The target was a type II toxin-antitoxin system RelE/ParE family toxin from an unclassified Methylobacterium.

Target sequence: MKLVYARRAVRRLAEIADFIRARNPAAAGNVERVIRDTIARLECYPSAGRSVQPGVGVLAVPKLPYSMYDNITEAEQIVTVITIRHTAQKRLPS

Starting antibody Fv, with heavy (HC) and light (LC) chains each numbered sequentially: VH: QVQLQQSGGGSVKPGGSLKLSCSASGFKSLYEYSSWVRQTPEKRLEWVASMLAFDKEHYPDTVKGRFTISRDTVKNIVYLQMSSLRSEDTAMYYCVRDYNYKDYWGQGTTVTVSS VL: DVLLTQTPLSLPVSLGEQASISCRSSQSLLDLDGDNELEWYLQKPGQSPKLLIYKASERFSGVPDRFSGSGSGTDFTLKISRVEAEDLGIYYCFQTYQPPETFGGGTKLEIK

In silico complex, binder last:
Amino acid sequence: MKLVYARRAVRRLAEIADFIRARNPAAAGNVERVIRDTIARLECYPSAGRSVQPGVGVLAVPKLPYSMYDNITEAEQIVTVITIRHTAQKRLPS
Amino acid sequence: QVQLQQSGGGSVKPGGSLKLSCSASGFKSLYEYSSWVRQTPEKRLEWVASMLAFDKEHYPDTVKGRFTISRDTVKNIVYLQMSSLRSEDTAMYYCVRDYNYKDYWGQGTTVTVSS
Amino acid sequence: DVLLTQTPLSLPVSLGEQASISCRSSQSLLDLDGDNELEWYLQKPGQSPKLLIYKASERFSGVPDRFSGSGSGTDFTLKISRVEAEDLGIYYCFQTYQPPETFGGGTKLEIK
């Protein structure tokens, strides 16, 4: 399945990376790797996460306080990374 | 401060090829979002290519298989390779780079495809 | 793909008049955080497009307060309270909700 990003997801990635780099620059490379690996897993296994709404799933980023939200468009075989939220944020209703 | 400089446009016959370049000064970022947007003679704006996080490439169906976005991270240049050009590809092509939550637009490069 | 329909296509005004431009989306642009992923751009003659409004209603840095955006979901409006000569050009709405990102057809603001 082809993976695409909503503009919001790209900007959230940059914001998270900047936050980590400012607070703990030694950890920034590992954070980037974990996020990249989570995205690769979603591309290979689009339904890996928990269903939140019809066509919308959430996948936890391992060992980080972030969750990756996605939308699957079956007709076009596309999975879209919609956004990345901090796990302390209120969960979306299912 | 970010400045974008475009080059590589021109006139070509249908079926021809061109390569557009977009150099940037003032920063580099692994999370930079780069894209190409064209403006037709009718002043319609159309997105035609993106280079996203982790070098993911995206194209609309209108150009898929004919256009390729790429970059040289050492020189900080983003390219658009265009092939199998058609008259409907005639447009002003803008390089757009998203950095620090702001979209920066190049000056535009004209591409004319005509017999 | 998300279709954005702008009206009117051409908007002749006198300086100092209010102008109002509409953008309608073929699907809701309201994201999971409650933000509308719609932007407004102005392209002045001979220039590249410049961002005016993001998230449907937030003015970008340096944009005069005579520009205001409103709307949610599928229906959005850009208003200019008192048109000045520097406001002339083509206005585009732009959605960032769903790839591929798409533009409205444009509205040319011109002197009556």
């Amino acid at each position: 399945m082809k993976l695409v990003y909503a503009r919001r997801a790209v900007r959230r990635l940059a914001e998270i990376a900047d936050f980590i780099r400012a607070r703990n620059p030694a950890a920034a490379g590992n954070v980037e790797r974990v996020i990249r690996d989570t995205i690769a897993r979603l591309e290979c296994y689009p339904s890996a996460g928990r269903s939140v709404q019809p066509g919308v799933g959430v996948l936890a980023v391992p060992k980080l306080p972030y969750s990756m939200y996605d939308n699957i468009t079956e007709a076009e075989q596309i999975v879209t990374v919609i956004t990345i939220r901090h796990t302390a944020q209120k969960r979306l209703p299912s | 401060q970010v400045q974008l400089q475009q080059s590589g446009g021109g006139s070509v016959k249908p079926g021809g090829s061109l390569k557009l370049s977009c150099s940037a000064s003032g920063f580099k970022s692994l999370y930079e979002y780069s894209s190409w947007v064209r403006q037709t003679p009718e002043k319609r704006l159309e997105w035609v290519a993106s280079m996203l996080a982790f070098d993911k490439e995206h194209y609309p169906d209108t150009v898929k298989g004919r256009f390729t976005i790429s970059r040289d991270t050492v020189k900080n240049i983003v390219y658009l390779q265009m092939s199998s050009l058609r008259s409907e590809d005639t447009a002003m092509y803008y390089c757009v780079r998203d950095y620090n939550y702001k979209d920066y637009w190049g000056q535009g490069t004209t591409v004319t495809v005509s017999s | 793909d998300v279709l954005l329909t702008q009206t009117p296509l051409s908007l002749p005004v006198s300086l100092g008049e209010q102008a109002s431009i509409s953008c309608r989306s073929s699907q809701s642009l309201l994201d999971l955080d409650g933000d509308n992923e719609l932007e407004w751009y102005l392209q002045k003659p001979g220039q590249s497009p410049k961002l005016l409004i993001y998230k449907a209603s937030e003015r970008f840095s340096g944009v005069p307060d005579r520009f205001s955006g409103s709307g949610s979901g599928t229906d959005f409006t850009l208003k200019i309270s008192r048109v000045e000569a520097e406001d002339l050009g083509i206005y585009y709405c732009f959605q960032t909700y769903q790839p591929p990102e798409t533009f409205g057809g444009g509205t040319k603001l011109e002197i009556k």

All structures and binding outcomes here were computed predictions, and none was measured experimentally.

## Variant 1

HC Y31Q+Y101T caused a large predicted loss relative to the starting Fv, which remained the working design. HC Y31 had rested against target L13, A14, A17 and E32, while HC Y101 lay against target R11 and hydrogen-bonded to E15. The variant could not be placed reliably, perhaps because both rings left this helical surface together.

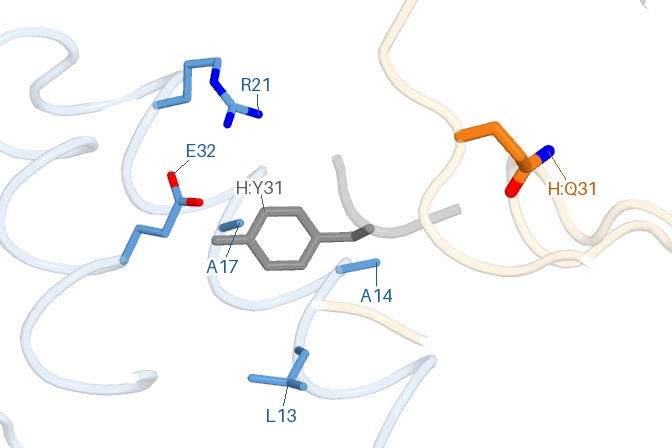
HC Y31Q overlaid on the earlier pose near target L13, A14, A17 and E32, with the old side chain gray, the new one orange and target residues blue. These views use one predicted model apiece and draw its polar contacts as dashes; the description keeps to bonds found in a majority of the models.

## Variant 2

HC L52I+H58L was predicted to bind worse. HC I52 kept the leucine's contact with target Y5 and added V10, but HC L58 lost the histidine's hold on target V4. The binder shifted, gaining hydrogen bonds to target D18 and R21 while HC F54 left target I39, a trade that apparently did not pay.

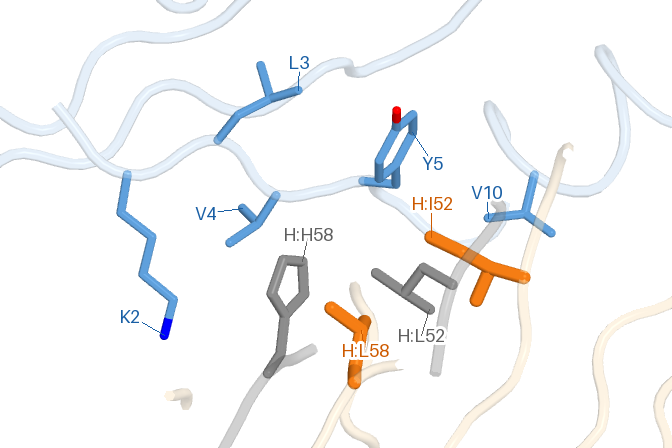
HC L52I+H58L beside target V4, Y5 and V10.

## Variant 3

With HC F54K+H58N, predicted affinity was essentially unchanged. HC N58 still touched target V4, whereas HC K54 gave up the phenylalanine's contacts with target E32, R36 and I39. LC D33 and D35 also lost their salt bridges to target R8. New contacts elsewhere, including HC L52 with target V10, may have compensated.

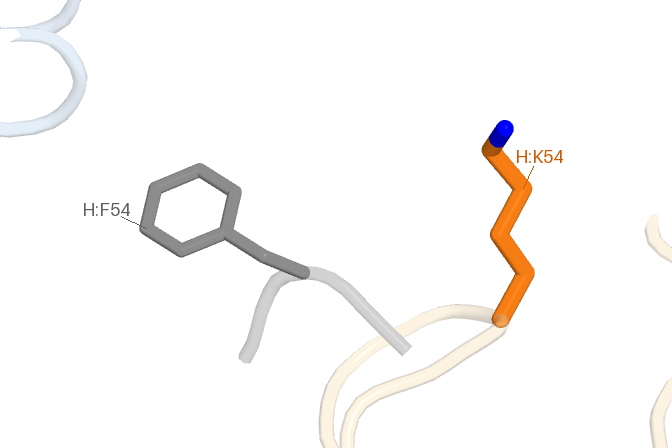
HC F54K, with the old binder overlaid on the new pose and no target residue near enough to draw.

## Variant 4

Predicted affinity decreased sharply with HC Y101R and LC E101W, and no dependable binding pose emerged. Arginine replaced a tyrosine that had lain against target R11, and tryptophan replaced a glutamate at the edge of target R7. Both swaps made the binder more positive opposite an arginine-rich helix, so repulsion was a plausible cause.

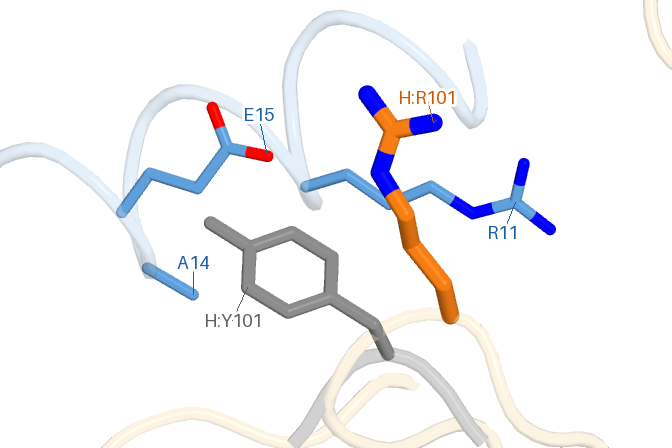
HC Y101R near target R11, A14 and E15.

## Variant 5

The modelled interface deteriorated with HC A53G+F54P+H58T. HC T58 retained target V4, but HC G53 lost target Y5, and HC P54 lost target E32, R36 and I39. Since variant 3 had tolerated losing the phenylalanine, an altered CDR-H2 backbone, with flexible glycine beside rigid proline, may have contributed.

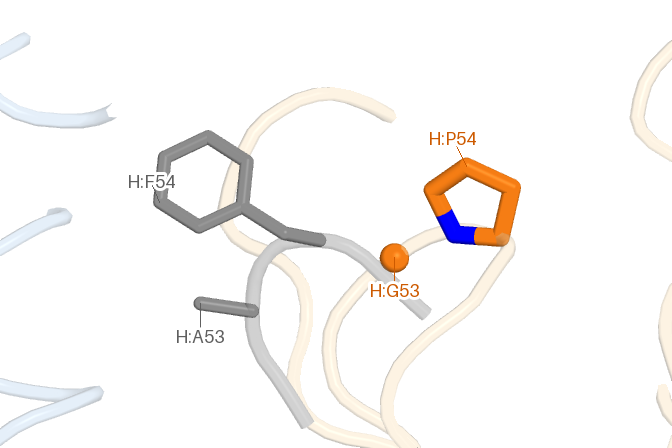
HC A53G+F54P, with the old binder overlaid on the new pose and no target residue near enough to draw.

## Variant 6

HC Y59F+Y101H with LC D33Y was predicted to bind about as well as the working design. HC F59 dropped a marginal contact with target K2, and HC H101 lost target E15 and only grazed R11. LC Y33 exchanged the aspartate's salt bridges to target R8 and R85 for a hydrogen bond to Y69 and packing against R85 and Q89 through R91. This broader footprint possibly offset the losses.

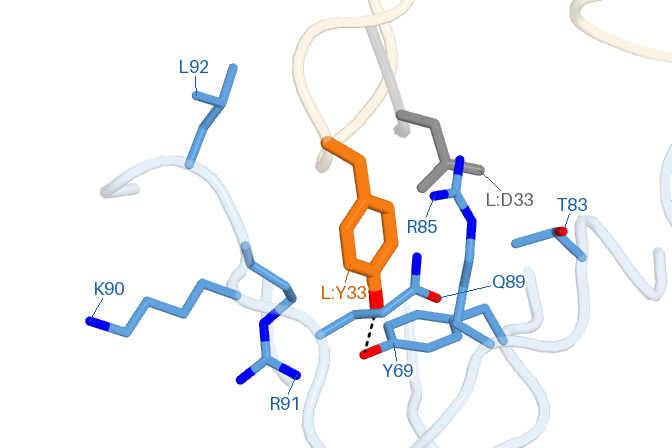
LC D33Y among target Y69, R85, Q89, K90 and R91.

## Variant 7

Combining HC Y31L with LC T96S+E101F gave a predicted loss. HC L31 held only target L13, letting go of A14, A17 and E32. LC S96 still met target R7, while LC F101 merely brushed target Y5 and R7. Thinner coverage of the helix and removal of an acid near an arginine could each have mattered.

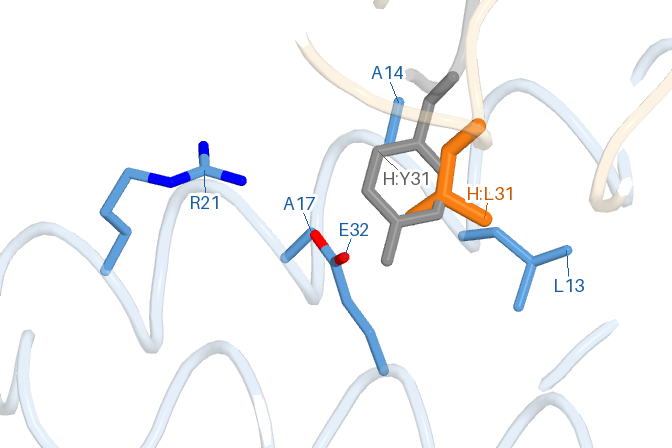
HC Y31L facing target L13, A14, A17 and E32.

## Variant 8

HC Y31W+F54H with LC Y97R was expected to reduce affinity. HC W31 kept target L13 and A14 but reached toward Y5 and R36 in place of A17 and E32. HC H54 retained only a faint contact with target R36, and LC R97 lost the tyrosine's slight contact with target A6. LC E37 also lost its salt bridge to target R8, suggesting disturbance beyond the swapped sites.

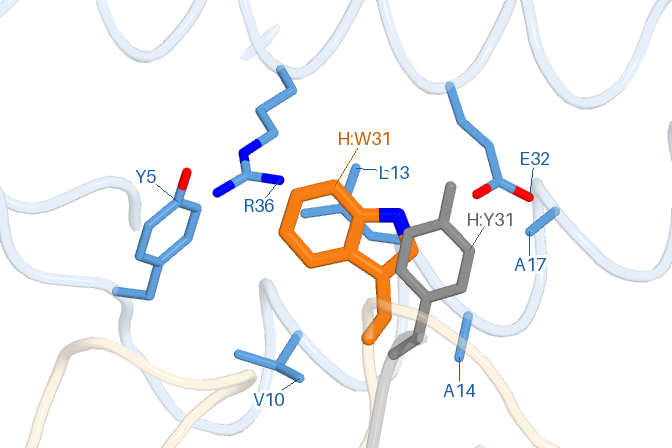
HC Y31W among target Y5, L13, A14 and R36.

## Variant 9

HC Y31V and LC E39V together left predicted affinity about level. HC V31 still covered target L13 and A14, while LC V39 forfeited the salt bridge to target R11. A new salt bridge from LC E101 to target R7 and a hydrogen bond from HC Y101 to target R8 may have balanced this. A ring at HC 31 thus seemed dispensable in this setting.

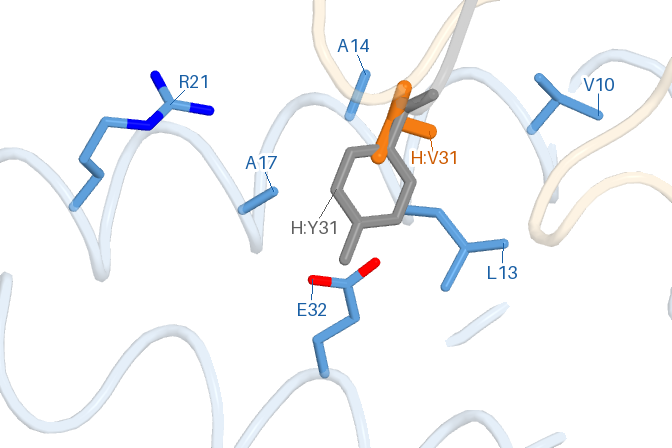
HC Y31V beside target L13 and A14.

## Variant 10

Predicted affinity decreased with HC Y33N+Y101H. HC N33 kept target V10 but lost R7, and HC H101 touched target E15 without the tyrosine's hydrogen bond or its contact with R11. Aromatic faces can stack against arginine, and giving up such contacts at both target R7 and R11 may have been costly. The histidine had been tolerated with different partners in variant 6.

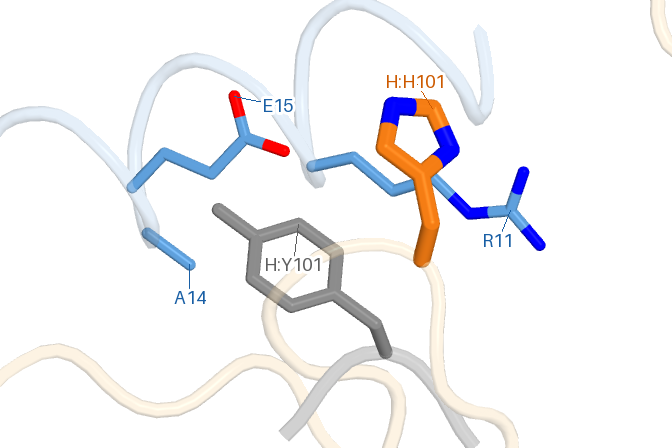
HC Y101H near target R11, A14 and E15.

## Variant 11

HC H58I with LC L32V+D33Y was predicted to bind worse. HC I58 left target V4, and the shorter LC V32 kept target I82 but lost Y69 and L92. LC Y33 lay against target R8 and T83 and hydrogen-bonded to R85, replacing the salt bridges. The pose shifted as in variant 2, hinting that a bulky aliphatic residue suited HC 58 poorly.

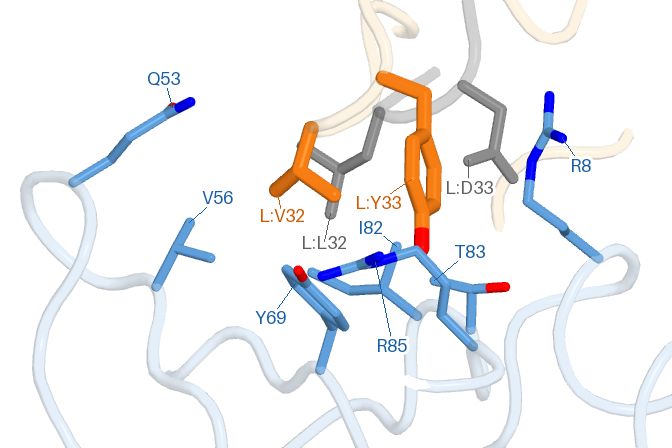
LC L32V+D33Y near target R8, Y69, I82, T83 and R85.

## Variant 12

The modelled interface deteriorated severely with HC Y33P+Y101R, leaving no trustworthy pose. The swaps removed the tyrosines that had met target R7 and V10, and R11 and E15, respectively. Proline may have distorted CDR-H1, while the outcome shared with variant 4 cast further suspicion on arginine opposite target R11.

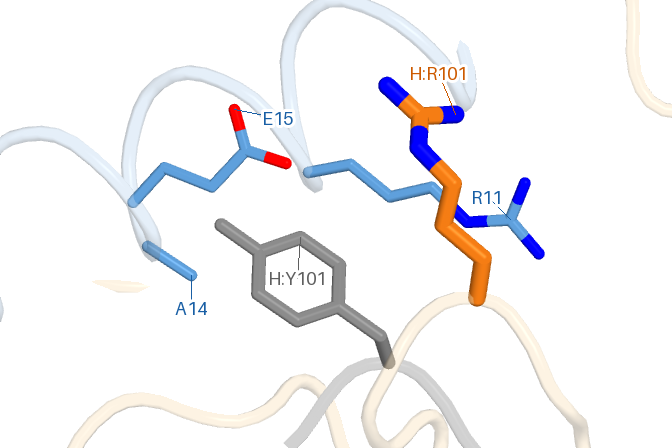
HC Y101R opposite target R11, A14 and E15.

## Variant 13

HC L52V+H58T with LC D35Y produced no clear predicted change. HC V52 kept target Y5 and added V10, HC T58 only skimmed target V4, and LC Y35 lost the salt bridge to target R8. Neighboring LC acids may have made that bridge expendable. The starting Fv was still the working design.

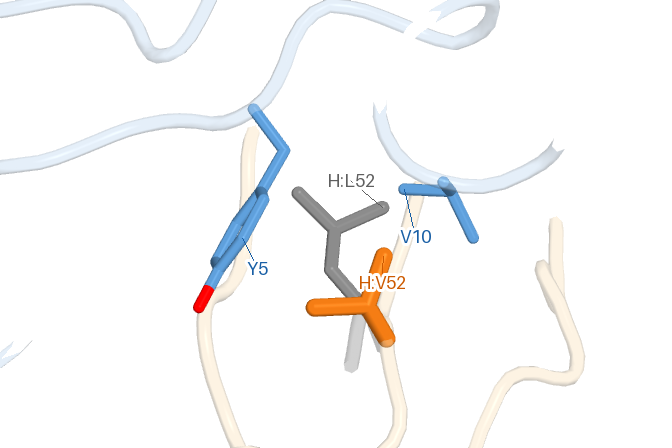
HC L52V beside target Y5 and V10.

## Variant 14

HC L30K+D98E was predicted to bind better and became the working design. The leucine had hardly reached target E32, whereas HC K30 lay against it and formed a salt bridge. The longer HC E98 preserved the aspartate's bridges to target R7 and R11, and LC E101 gained one to R7. Closer charge pairing probably helped, although neither swap was tested alone.

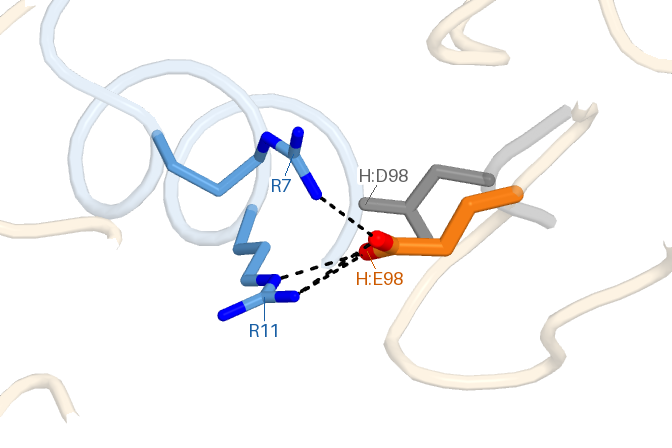
HC D98E with target R7 and R11.

## Variant 15

Predicted affinity increased with HC L52F+N100K and LC L32I, and all these swaps joined the working design. HC F52 extended the leucine's contact with target Y5 to V10 and L13, apparently filling a hydrophobic patch, while HC Y31 withdrew from target L13 and E32. In place of a loosely engaged asparagine, HC K100 ran along target A14 and E15, salt-bridged to D18 and made a backbone hydrogen bond to R11. LC I32 kept target Y69 and traded I82 for T83 and L92. The individual contributions could not be separated.

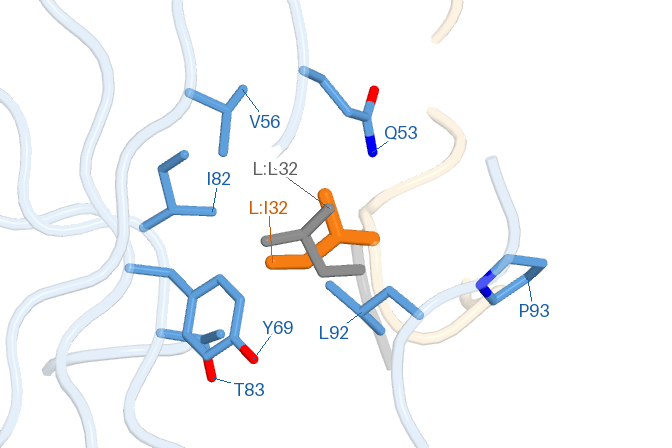
LC L32I among target Y69, I82, T83 and L92.

## Variant 16

LC E37T+T96L brought a predicted loss against the updated working design and was not retained. LC T37 touched target R8 but could not form the glutamate's salt bridge, and LC D33 lost its own bridge to that arginine. LC L96 kept target R7 and added a backbone hydrogen bond to R8, which apparently did not make up for the weaker charge pairing.

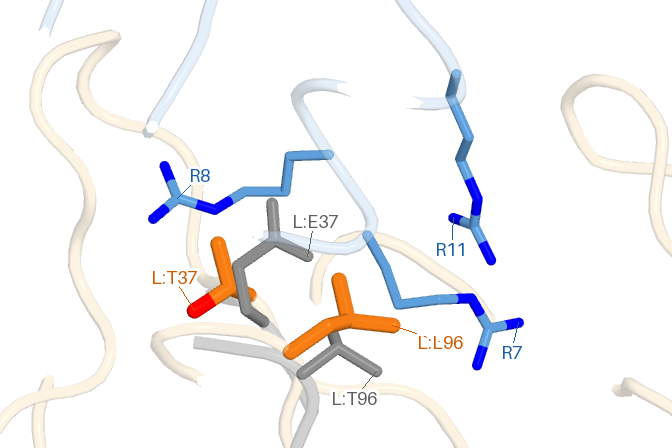
LC E37T+T96L near target R7, R8 and R11.

## Final design and target preferences

The best design was variant 15, carrying HC L30K+L52F+D98E+N100K and LC L32I. It was predicted to bind far better than the starting Fv, with a confidently modelled interface.

Final sequence: VH: QVQLQQSGGGSVKPGGSLKLSCSASGFKSKYEYSSWVRQTPEKRLEWVASMFAFDKEHYPDTVKGRFTISRDTVKNIVYLQMSSLRSEDTAMYYCVREYKYKDYWGQGTTVTVSS VL: DVLLTQTPLSLPVSLGEQASISCRSSQSLLDIDGDNELEWYLQKPGQSPKLLIYKASERFSGVPDRFSGSGSGTDFTLKISRVEAEDLGIYYCFQTYQPPETFGGGTKLEIK

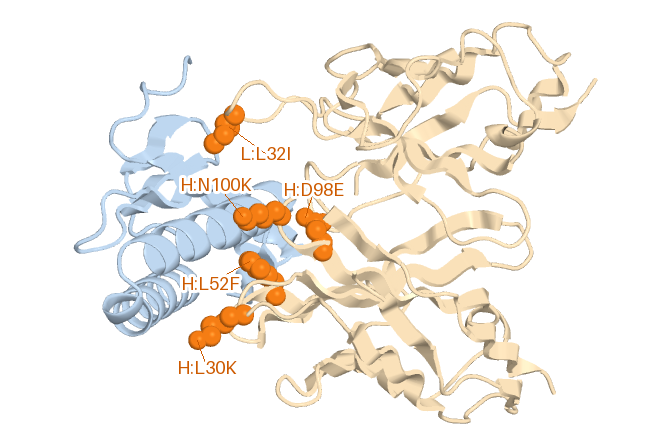
The whole final complex, with the target pale blue, the binder pale orange and side chains that differ from the start as orange spheres.

The predictions favored acids facing the target's arginines: HC E98 for R7 and R11, LC E39 for R11, and LC D31, D33, D35 and E37 for R8, with LC D33 also serving R85. Some of these bridges proved expendable when other contacts formed. Around this center, lysines at HC 30, 100 and 56 suited target E32, D18 and E43, respectively.

Aromatic residues were favored at HC 33 and 101, against target R7 and R11, and at HC 52, across target Y5, V10 and L13. Leucine or isoleucine at LC 32 suited the surface near target Y69 and L92, and a compact polar residue at HC 58 suited target V4. The rings at HC 31 and 54 contributed contacts but were sometimes replaceable.

The predictions argued most strongly against arginine at HC 101 and against removing its tyrosine together with that at HC 31 or 33. They also disfavored proline at HC 33 or 54, leucine or isoleucine at HC 58, and aromatics in place of LC E101. Because every variant combined swaps, these preferences remained inferences about individual positions.